A phenylalanine at the end of a helix stands out among the many charged side chains of this site on the bacterial ribosome-associated translation inhibitor RaiA. The binder is a helical miniprotein of 65 residues. All structures and effects on binding described here are computed predictions, not laboratory measurements.

Target sequence: MPVRIDAKGSKLSDSTKDHIEDSCTKLNNFFDKITDIEVILDTQEKHKHATTVEVVIRVPNQRLAGKGETVDGNLFKAIDEAIAKAETQLKKHHDKLLDHR

Starting binder sequence: MAELFAALDSETQYYFYLDLRWLGRVAYEARRRGFSRRERRRIFRRALALSIWQFRRFLRRRAAQ

Predicted starting complex, target first:
Amino acid sequence: MPVRIDAKGSKLSDSTKDHIEDSCTKLNNFFDKITDIEVILDTQEKHKHATTVEVVIRVPNQRLAGKGETVDGNLFKAIDEAIAKAETQLKKHHDKLLDHR
Amino acid sequence: MAELFAALDSETQYYFYLDLRWLGRVAYEARRRGFSRRERRRIFRRALALSIWQFRRFLRRRAAQ
């Protein structure tokens, strides 16, 4: 399951890249139909320390997304927020597939 | 152990929290799906090994920056 990271406006440390990849690997443990995950980080220049994070999870025939944003400069929290929101959409998608009533 | 944890930066502490949260979810899901006690131990042991390996790598790379 490939994970693509696209950072705009700043470079990511190796430990931040590790956090992203580790989080995605753990998510794949619960959802065996994920084809890929894309993580997009965009640091807004007008707000020098604000970063938005978007996580896009792809499964067959579906694209599920979640967003997070730094409020206090904690990028790990923003990444976790984006993943959690995307996972919520993934859980709703899985519930629909299992409930064929 | 608490003294060593408190010396970690806030991002590293958050990573560790995410590891613990994930391990709890693994254990819960294995019970919910009705796996045997032997299978649940095997599943959890694999998840724990992954978490330890990932956290050690994370710490190593963070110390090198």

That phenylalanine, target Phe30, meets the binder's second helix, which also reaches target Lys26, Phe76 and Asp80. The third helix lies along target Ser15, Asp18 and Asp22. Each variant is made from the current lead, initially the starting design.

## Variant 1: Y14F

The binder carrying Y14F is predicted to bind far less well than the current lead. Tyr14, on the binder's second helix, rests against target Phe76, Lys77 and Asp80 and hydrogen-bonds to Asp80. Phenylalanine keeps the ring without the hydroxyl, and no reliable complex emerges, suggesting that the hydroxyl helps anchor this design.

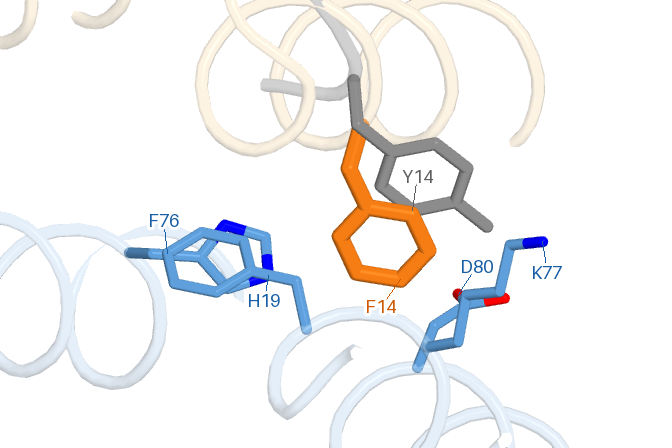
Y14F beside target His19, Phe76, Lys77 and Asp80, with the old side chain gray, the new one orange and target residues blue. These views use one predicted model apiece and draw its polar contacts as dashes; the discussion ignores those that don't recur across predictions.

## Variant 2: Y14W/D19Q/R21H/R25Y

Per the model, Y14W/D19Q/R21H/R25Y probably impairs recognition of the target severely. Besides replacing Tyr14, it removes the charged groups behind the salt bridges from binder Asp19, Arg21 and Arg25 to target Lys26, Asp80 and Glu87, respectively. Lost charge pairing is a plausible cause, but the binder's placement is uncertain and no single swap can be blamed.

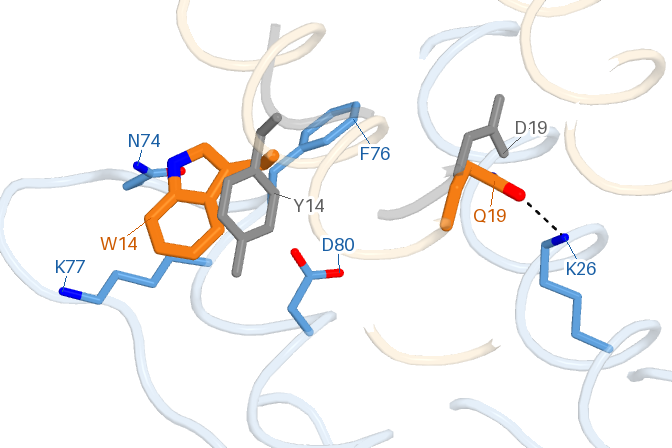
Y14W and D19Q near target Lys26, Asn74, Phe76, Lys77 and Asp80.

## Variant 3: Q54K

Q54K seems to diminish predicted affinity sharply. Gln54, on the binder's third helix, lies against target Asp22. Lysine might be expected to pair with that carboxylate, yet the model finds no dependable binding mode. Repulsion from nearby target Lys26 is possible, though the contacts do not settle the matter.

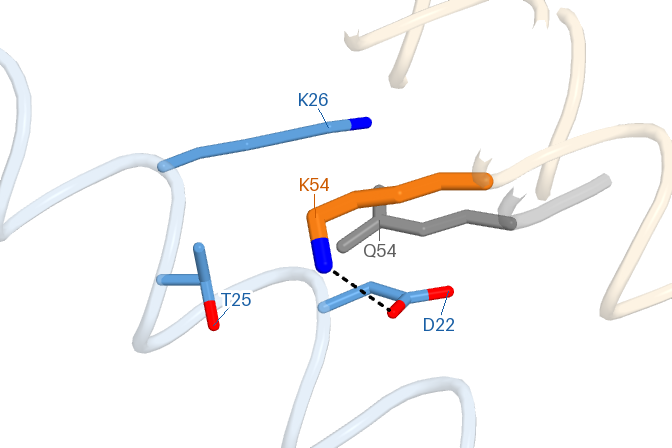
Q54K near target Asp22, Thr25 and Lys26.

## Variant 4: W22M

Against the current lead, W22M likely loses heavily on modelled binding. Trp22, on the binder's second helix, covers target Lys26, Asn29 and Phe30 and donates a hydrogen bond to the Lys26 backbone. With methionine, the binder cannot be placed reliably. A flexible chain may be a poor substitute for a flat ring on this surface.

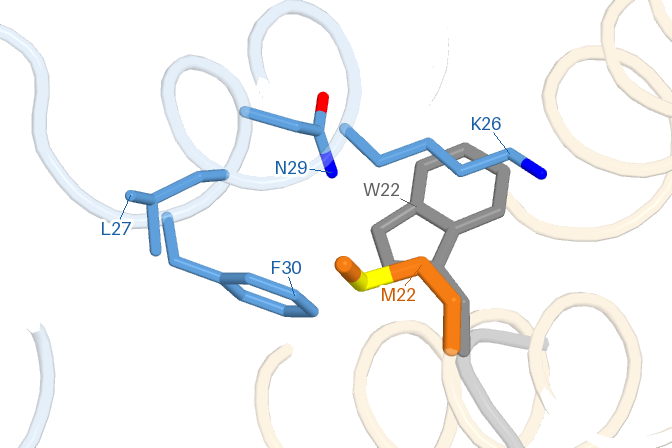
W22M overlaid on the earlier pose, with target Lys26, Leu27, Asn29 and Phe30.

## Variant 5: W22F

If W22F were made, binding would be expected to improve greatly. Binder Phe22 gives up the backbone hydrogen bond but still covers target Lys26, Asn29 and Phe30. Elsewhere, binder Arg33 and Ile43 gain contact with target Leu97 and Leu98, respectively. Taken with the methionine result, this suggests that a compact aromatic ring matters more than the hydrogen bond. This variant becomes the current lead.

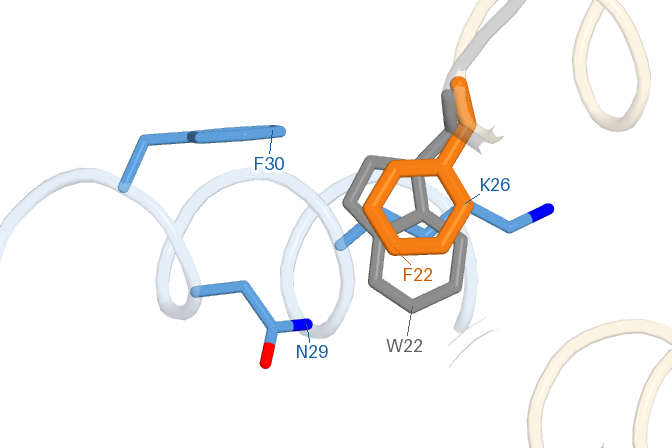
W22F beside target Lys26, Asn29 and Phe30.

## Variant 6: E29T

Variant E29T behaves in the model as a badly compromised binder. Glu29, late in the binder's second helix, lies against target Phe30 and Leu97. Threonine is shorter, branched near the backbone and less suited to a helix, so it may fail to span that gap. No trustworthy complex is available to confirm this.

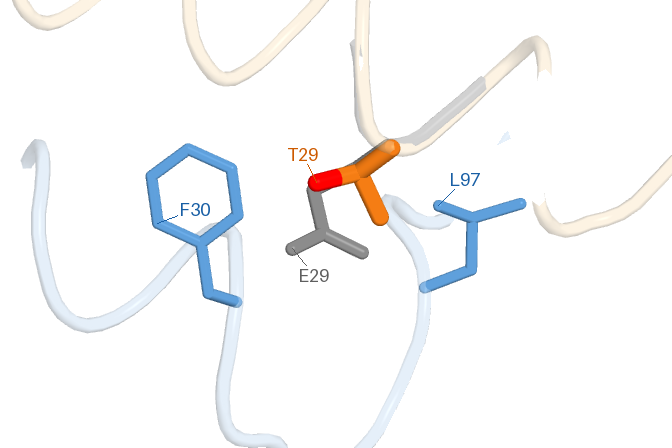
E29T overlaid on the earlier pose, with target Phe30 and Leu97.

## Variant 7: V26T/R42N/Q54H/R57K

The binder carrying V26T/R42N/Q54H/R57K falls far short of the current lead in predicted binding. In the lead, binder Val26 touches target Phe30 and Leu98, and binder Arg42 hydrogen-bonds to target His100. Binder Gln54 and Arg57 both meet target Asp22, with the arginine forming salt bridges to it and to Asp18. The swaps add a hydroxyl at a nonpolar contact and shorten two basic side chains, but the complex is unresolved and their effects cannot be separated.

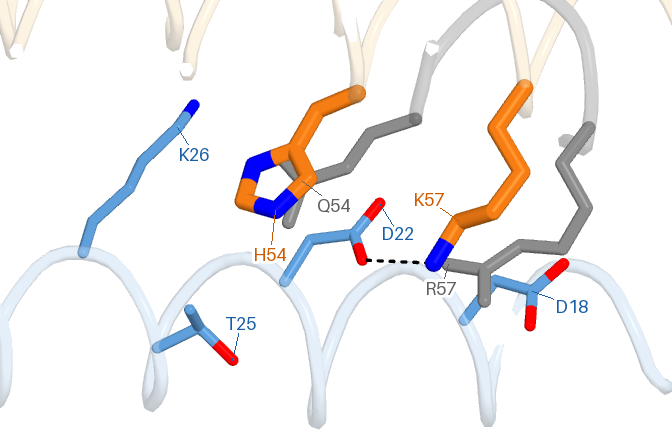
Q54H and R57K near target Asp18, Asp22, Thr25 and Lys26.

## Variant 8: R25L

According to the model, R25L probably weakens recognition greatly. Arg25, on the binder's second helix, leans on target Phe30 and pairs with Glu87, while sitting close to the like charge of target Lys91. Leucine removes both attraction and repulsion, and no convincing pose remains. In this lead, the salt bridge appears to be worth its cost.

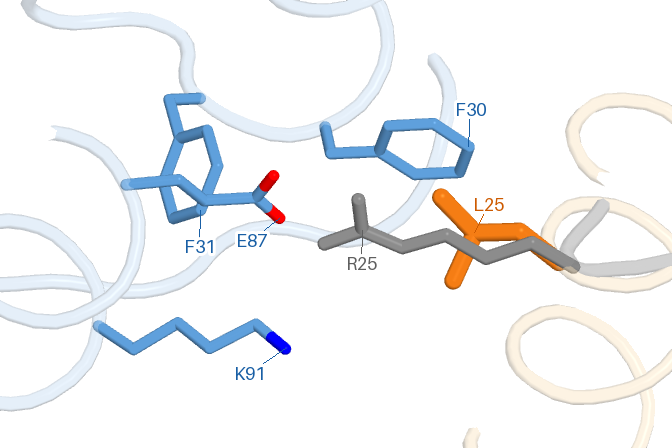
R25L overlaid on the earlier pose, with target Phe30, Phe31, Glu87 and Lys91.

## Variant 9: Y14I

Y14I appears to reduce computed affinity steeply, leaving the binder without a well-defined position. Isoleucine offers neither the ring that lies against target Phe76 and Lys77 nor a hydroxyl for Asp80. As with Y14F, a purely hydrophobic side chain seems insufficient at binder position 14.

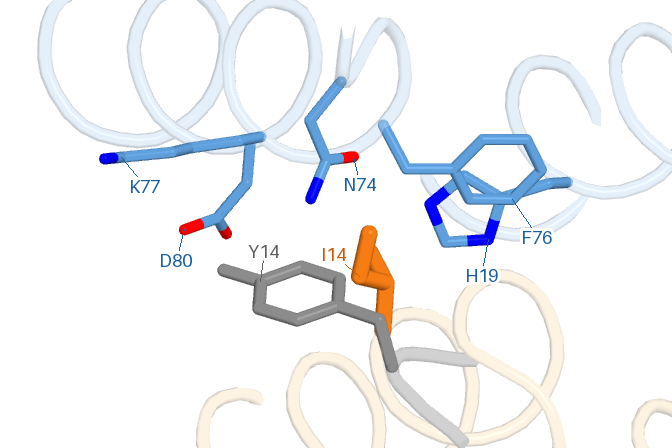
Y14I near target His19, Asn74, Phe76, Lys77 and Asp80.

## Variant 10: L18S/R25L/R33A/R62K

Against the current lead, L18S/R25L/R33A/R62K likely wins on predicted binding. The pose shifts. Where binder Leu18 touched target Asp80, Ser18 hydrogen-bonds to target Ser23. Binder Leu25 trades the arginine's salt bridge for packing against target Phe31, Glu87 and Lys91. Binder Ala33 only grazes target Leu98, whereas Arg33 rested on Leu97, and binder Lys62 does not keep the arginine's hold on target Ser15.

Elsewhere, binder Glu11 gains a hydrogen bond to target Ser15, and binder Arg21 reaches target Ala84 and pairs with Glu87. The hydrogen bond from binder Tyr14 to target Asp80 disappears, as do the contacts of binder Phe22 and Ile43 with target Asn29 and Leu98.

Since R25L alone fares poorly, its value evidently depends on context, perhaps because Arg21 now supplies the partner for Glu87. No swap earns the credit alone, and all four pass into the new lead.

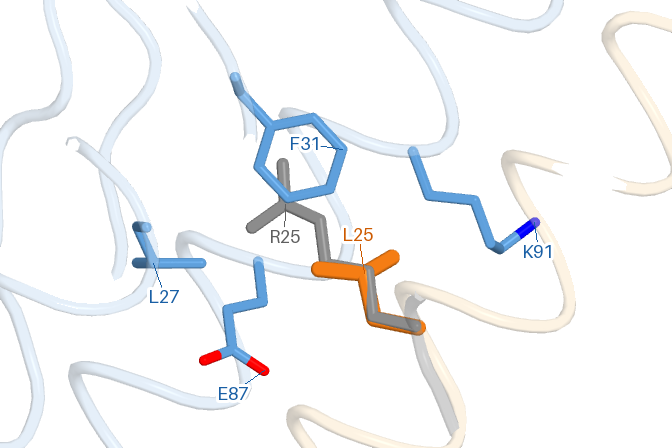
R25L with the old binder overlaid on the new pose, near target Leu27, Phe31, Glu87 and Lys91.

## Variant 11: F22W

If F22W were made, binding would be expected to suffer severely. Binder Phe22 now sits against target Lys26, Leu27 and Phe30, and restoring tryptophan yields no credible complex. Phenylalanine is thus preferred in both backgrounds, possibly because the larger indole fits this surface less well.

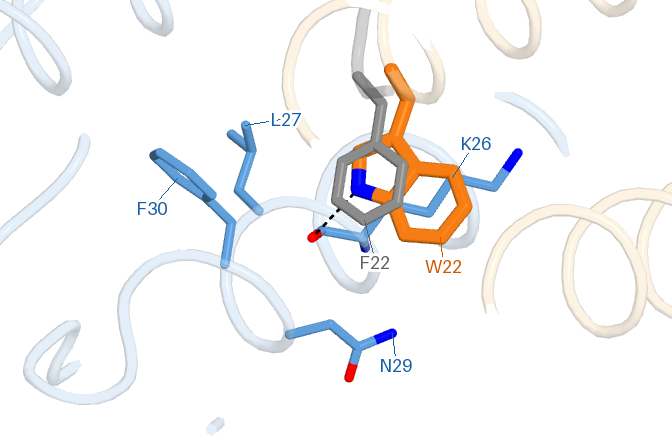
F22W beside target Lys26, Leu27, Asn29 and Phe30.

## Variant 12: S51A

Variant S51A behaves as an improved binder in the prediction. Position 51, on the binder's third helix, only brushes target Lys26 with either side chain, so direct contact does not explain the gain. Farther away, binder Glu11 gains a hydrogen bond to target Thr16, while binder Lys62 touches target Ser15 and binder Gln65 hydrogen-bonds to its backbone. Alanine favors helices and may steady this one. S51A is carried forward.

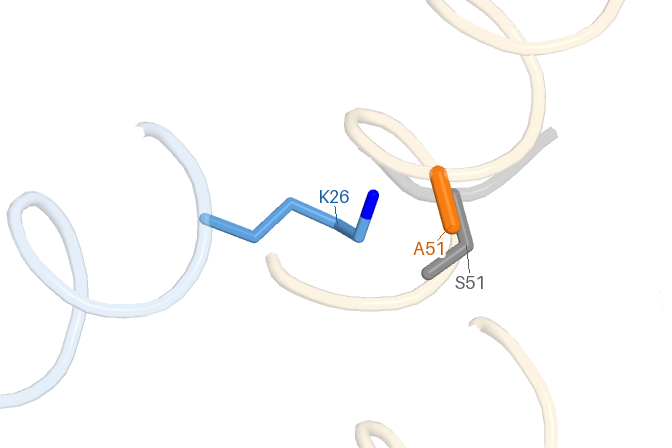
S51A near target Lys26.

## Variant 13: Y15E

The binder carrying Y15E is predicted to underperform the current lead by a wide margin. Tyr15, on the binder's second helix, lies against target His19 and Asp22 and hydrogen-bonds to the latter. Glutamate removes the ring and would bring a negative charge toward that aspartate, which may be why no stable placement is found.

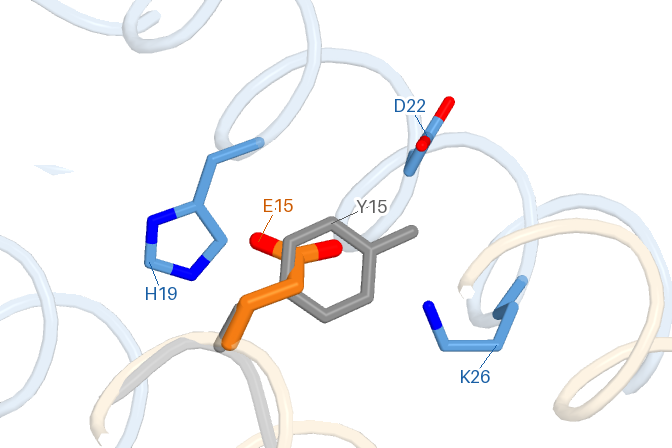
Y15E overlaid on the earlier pose, with target His19, Asp22 and Lys26.

## Variant 14: R61H

Per the model, R61H probably impairs recognition substantially. Arg61, late in the binder's third helix, forms a salt bridge with target Asp18. Histidine still touches and hydrogen-bonds to Asp18 but is mostly uncharged, suggesting that the charge matters. At the far end, binder Tyr28 loses its hold on target Asp95, and binder Glu29 leaves target His94 and approaches the like charge of Asp95.

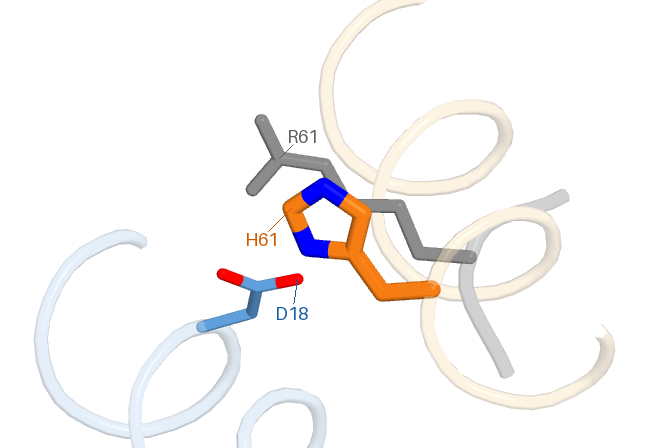
R61H beside target Asp18.

## Variant 15: L25F

L25F seems to diminish modelled affinity. Binder Phe25 meets the same target residues as leucine: Phe31, Glu87 and Lys91. However, binder Glu11 loses its packing against target Ser15 and its hydrogen bonds to Thr16. New contacts from binder Ser10 and Tyr14 to target Asn74, and from binder Tyr15 to target Phe76, apparently do not compensate. The bulkier ring may nudge the helix out of position.

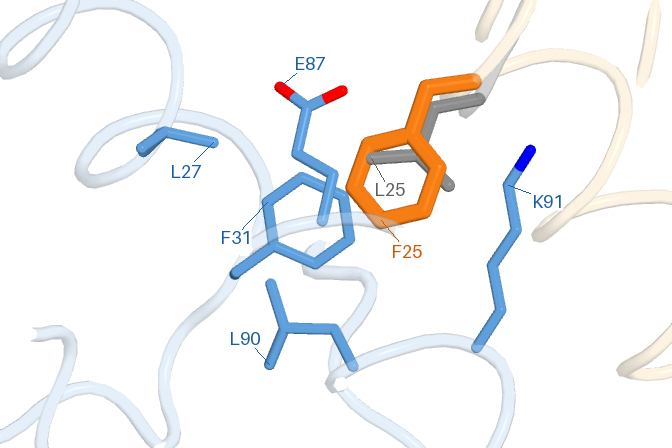
L25F among target Leu27, Phe31, Glu87, Leu90 and Lys91.

## Variant 16: F58H

Against the current lead, F58H likely loses by a large margin on computed binding. Phe58, on the binder's third helix, rests on target Ser15, whereas histidine makes no consistent target contact. Binder Glu11 again loses contacts with target Ser15 and Thr16, while binder Ser10 gains a hydrogen bond to target Asn74. The nonpolar ring may help seat this end of the interface.

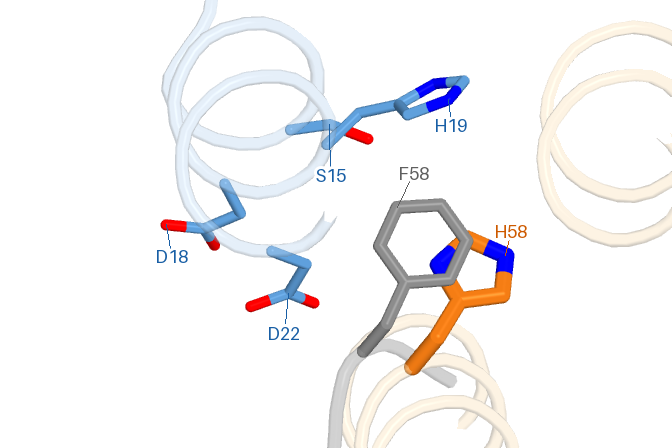
F58H near target Ser15, Asp18, His19 and Asp22.

## Variant 17: L25R

If L25R were made, predicted binding would be heavily compromised. Arginine recovers its salt bridge to target Glu87 but gives up leucine's packing against Phe31, Glu87 and Lys91. Binder Phe22 regains target Asn29, yet binder Glu11, Ser18 and Arg21 lose contacts with target Ser15, Ser23 and Ala84, respectively, and binder Arg32 nears the like charge of target Lys91. Arginine appears to suit the original pose, and leucine the shifted one.

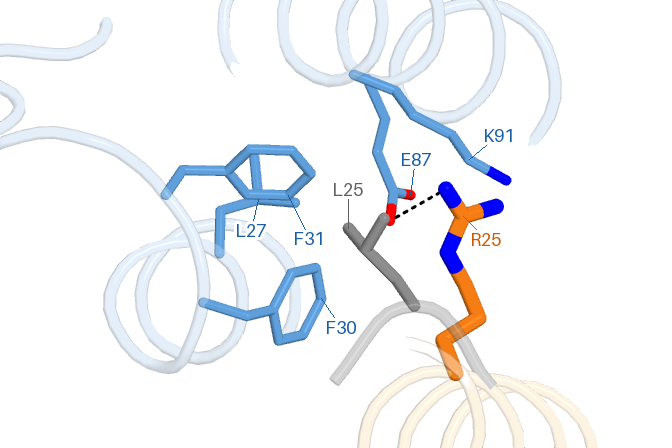
L25R among target Leu27, Phe30, Phe31, Glu87 and Lys91.

## Variant 18: A51L/Q54Y/F58Y/R61E

Variant A51L/Q54Y/F58Y/R61E is modelled as a much poorer binder, with no reliable docking. On the binder's third helix, it enlarges Ala51 beside target Lys26, replaces Gln54, which hydrogen-bonds to that lysine, and adds a hydroxyl to the ring over target Ser15. It also turns the salt-bridge partner of target Asp18 into an acid. Crowding and repulsion are both plausible, but neither is isolated.

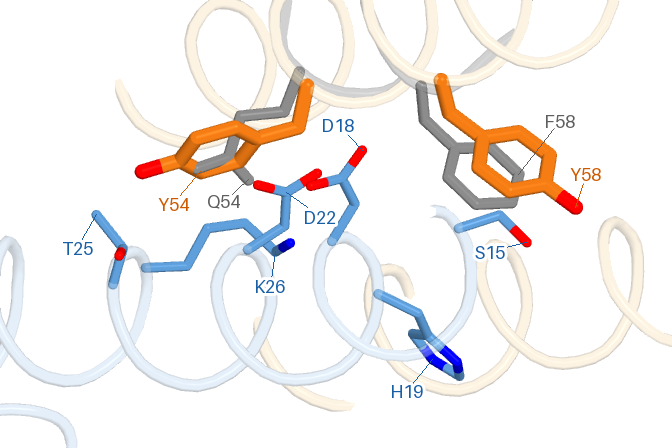
Q54Y and F58Y overlaid on the earlier pose, with target Ser15, Asp18, His19, Asp22, Thr25 and Lys26.

## Variant 19: V26M

The binder carrying V26M is expected to bind far more weakly than the current lead. Val26, on the binder's second helix, nestles against target Phe30 and Phe31. The longer methionine may not fit against these rings, although the modelled complex is too uncertain to show a clash.

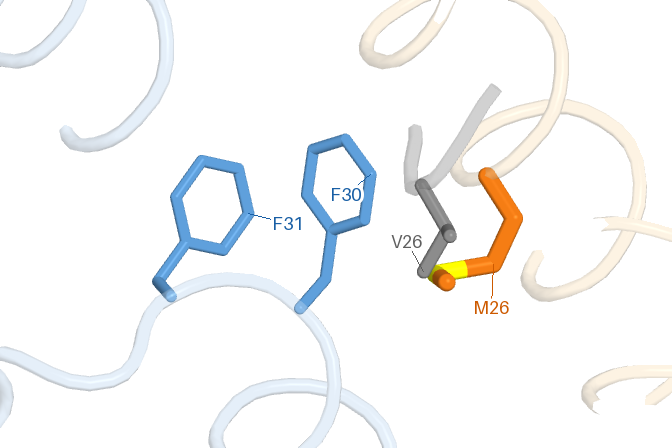
V26M beside target Phe30 and Phe31.

## Final design and target preferences

The best design is variant 12, which carries L18S/W22F/R25L/R33A/S51A/R62K. It is predicted to bind far better than the start, with a confidently modelled interface.

Final binder sequence: MAELFAALDSETQYYFYSDLRFLGLVAYEARRAGFSRRERRRIFRRALALAIWQFRRFLRRKAAQ

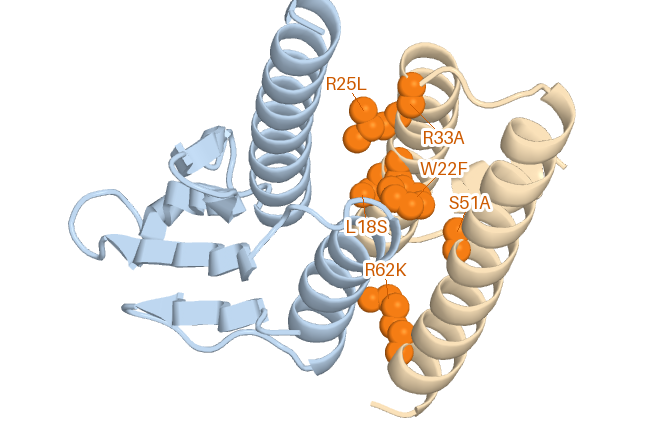
The final complex, with the target pale blue, the binder pale orange and side chains that differ from the start as orange spheres.

The predictions favor closely sized hydrophobic side chains around target Phe30 and Phe31: phenylalanine at binder position 22, valine at 26 and, in the shifted pose, leucine at 25. They also favor tyrosines at binder positions 14 and 15, facing target Phe76 and Asp80 and target His19 and Asp22, respectively. On the third helix, they prefer alanine at 51, glutamine at 54 beside target Lys26, and phenylalanine at 58 over target Ser15.

Around this core, the favored design matches the target's charges. Binder Arg21 pairs with target Asp80 and Glu87, binder Arg32 with target Asp95 and Asp99, and binder Asp19, Arg57 and Arg61 with target Lys26, Asp22 and Asp18, respectively. Of these, only Arg61 is tested alone. Binder Glu11 adds hydrogen bonds to target Ser15 and Thr16, as does binder Ser18 to target Ser23.

The predictions disfavor enlarging the core side chains, placing methionine at 22 or 26, shortening binder Glu29 to threonine, removing the charge at 61, and pointing acids toward target Asp18 or Asp22. These preferences can depend on the pose, as the reversal between arginine and leucine at binder position 25 shows.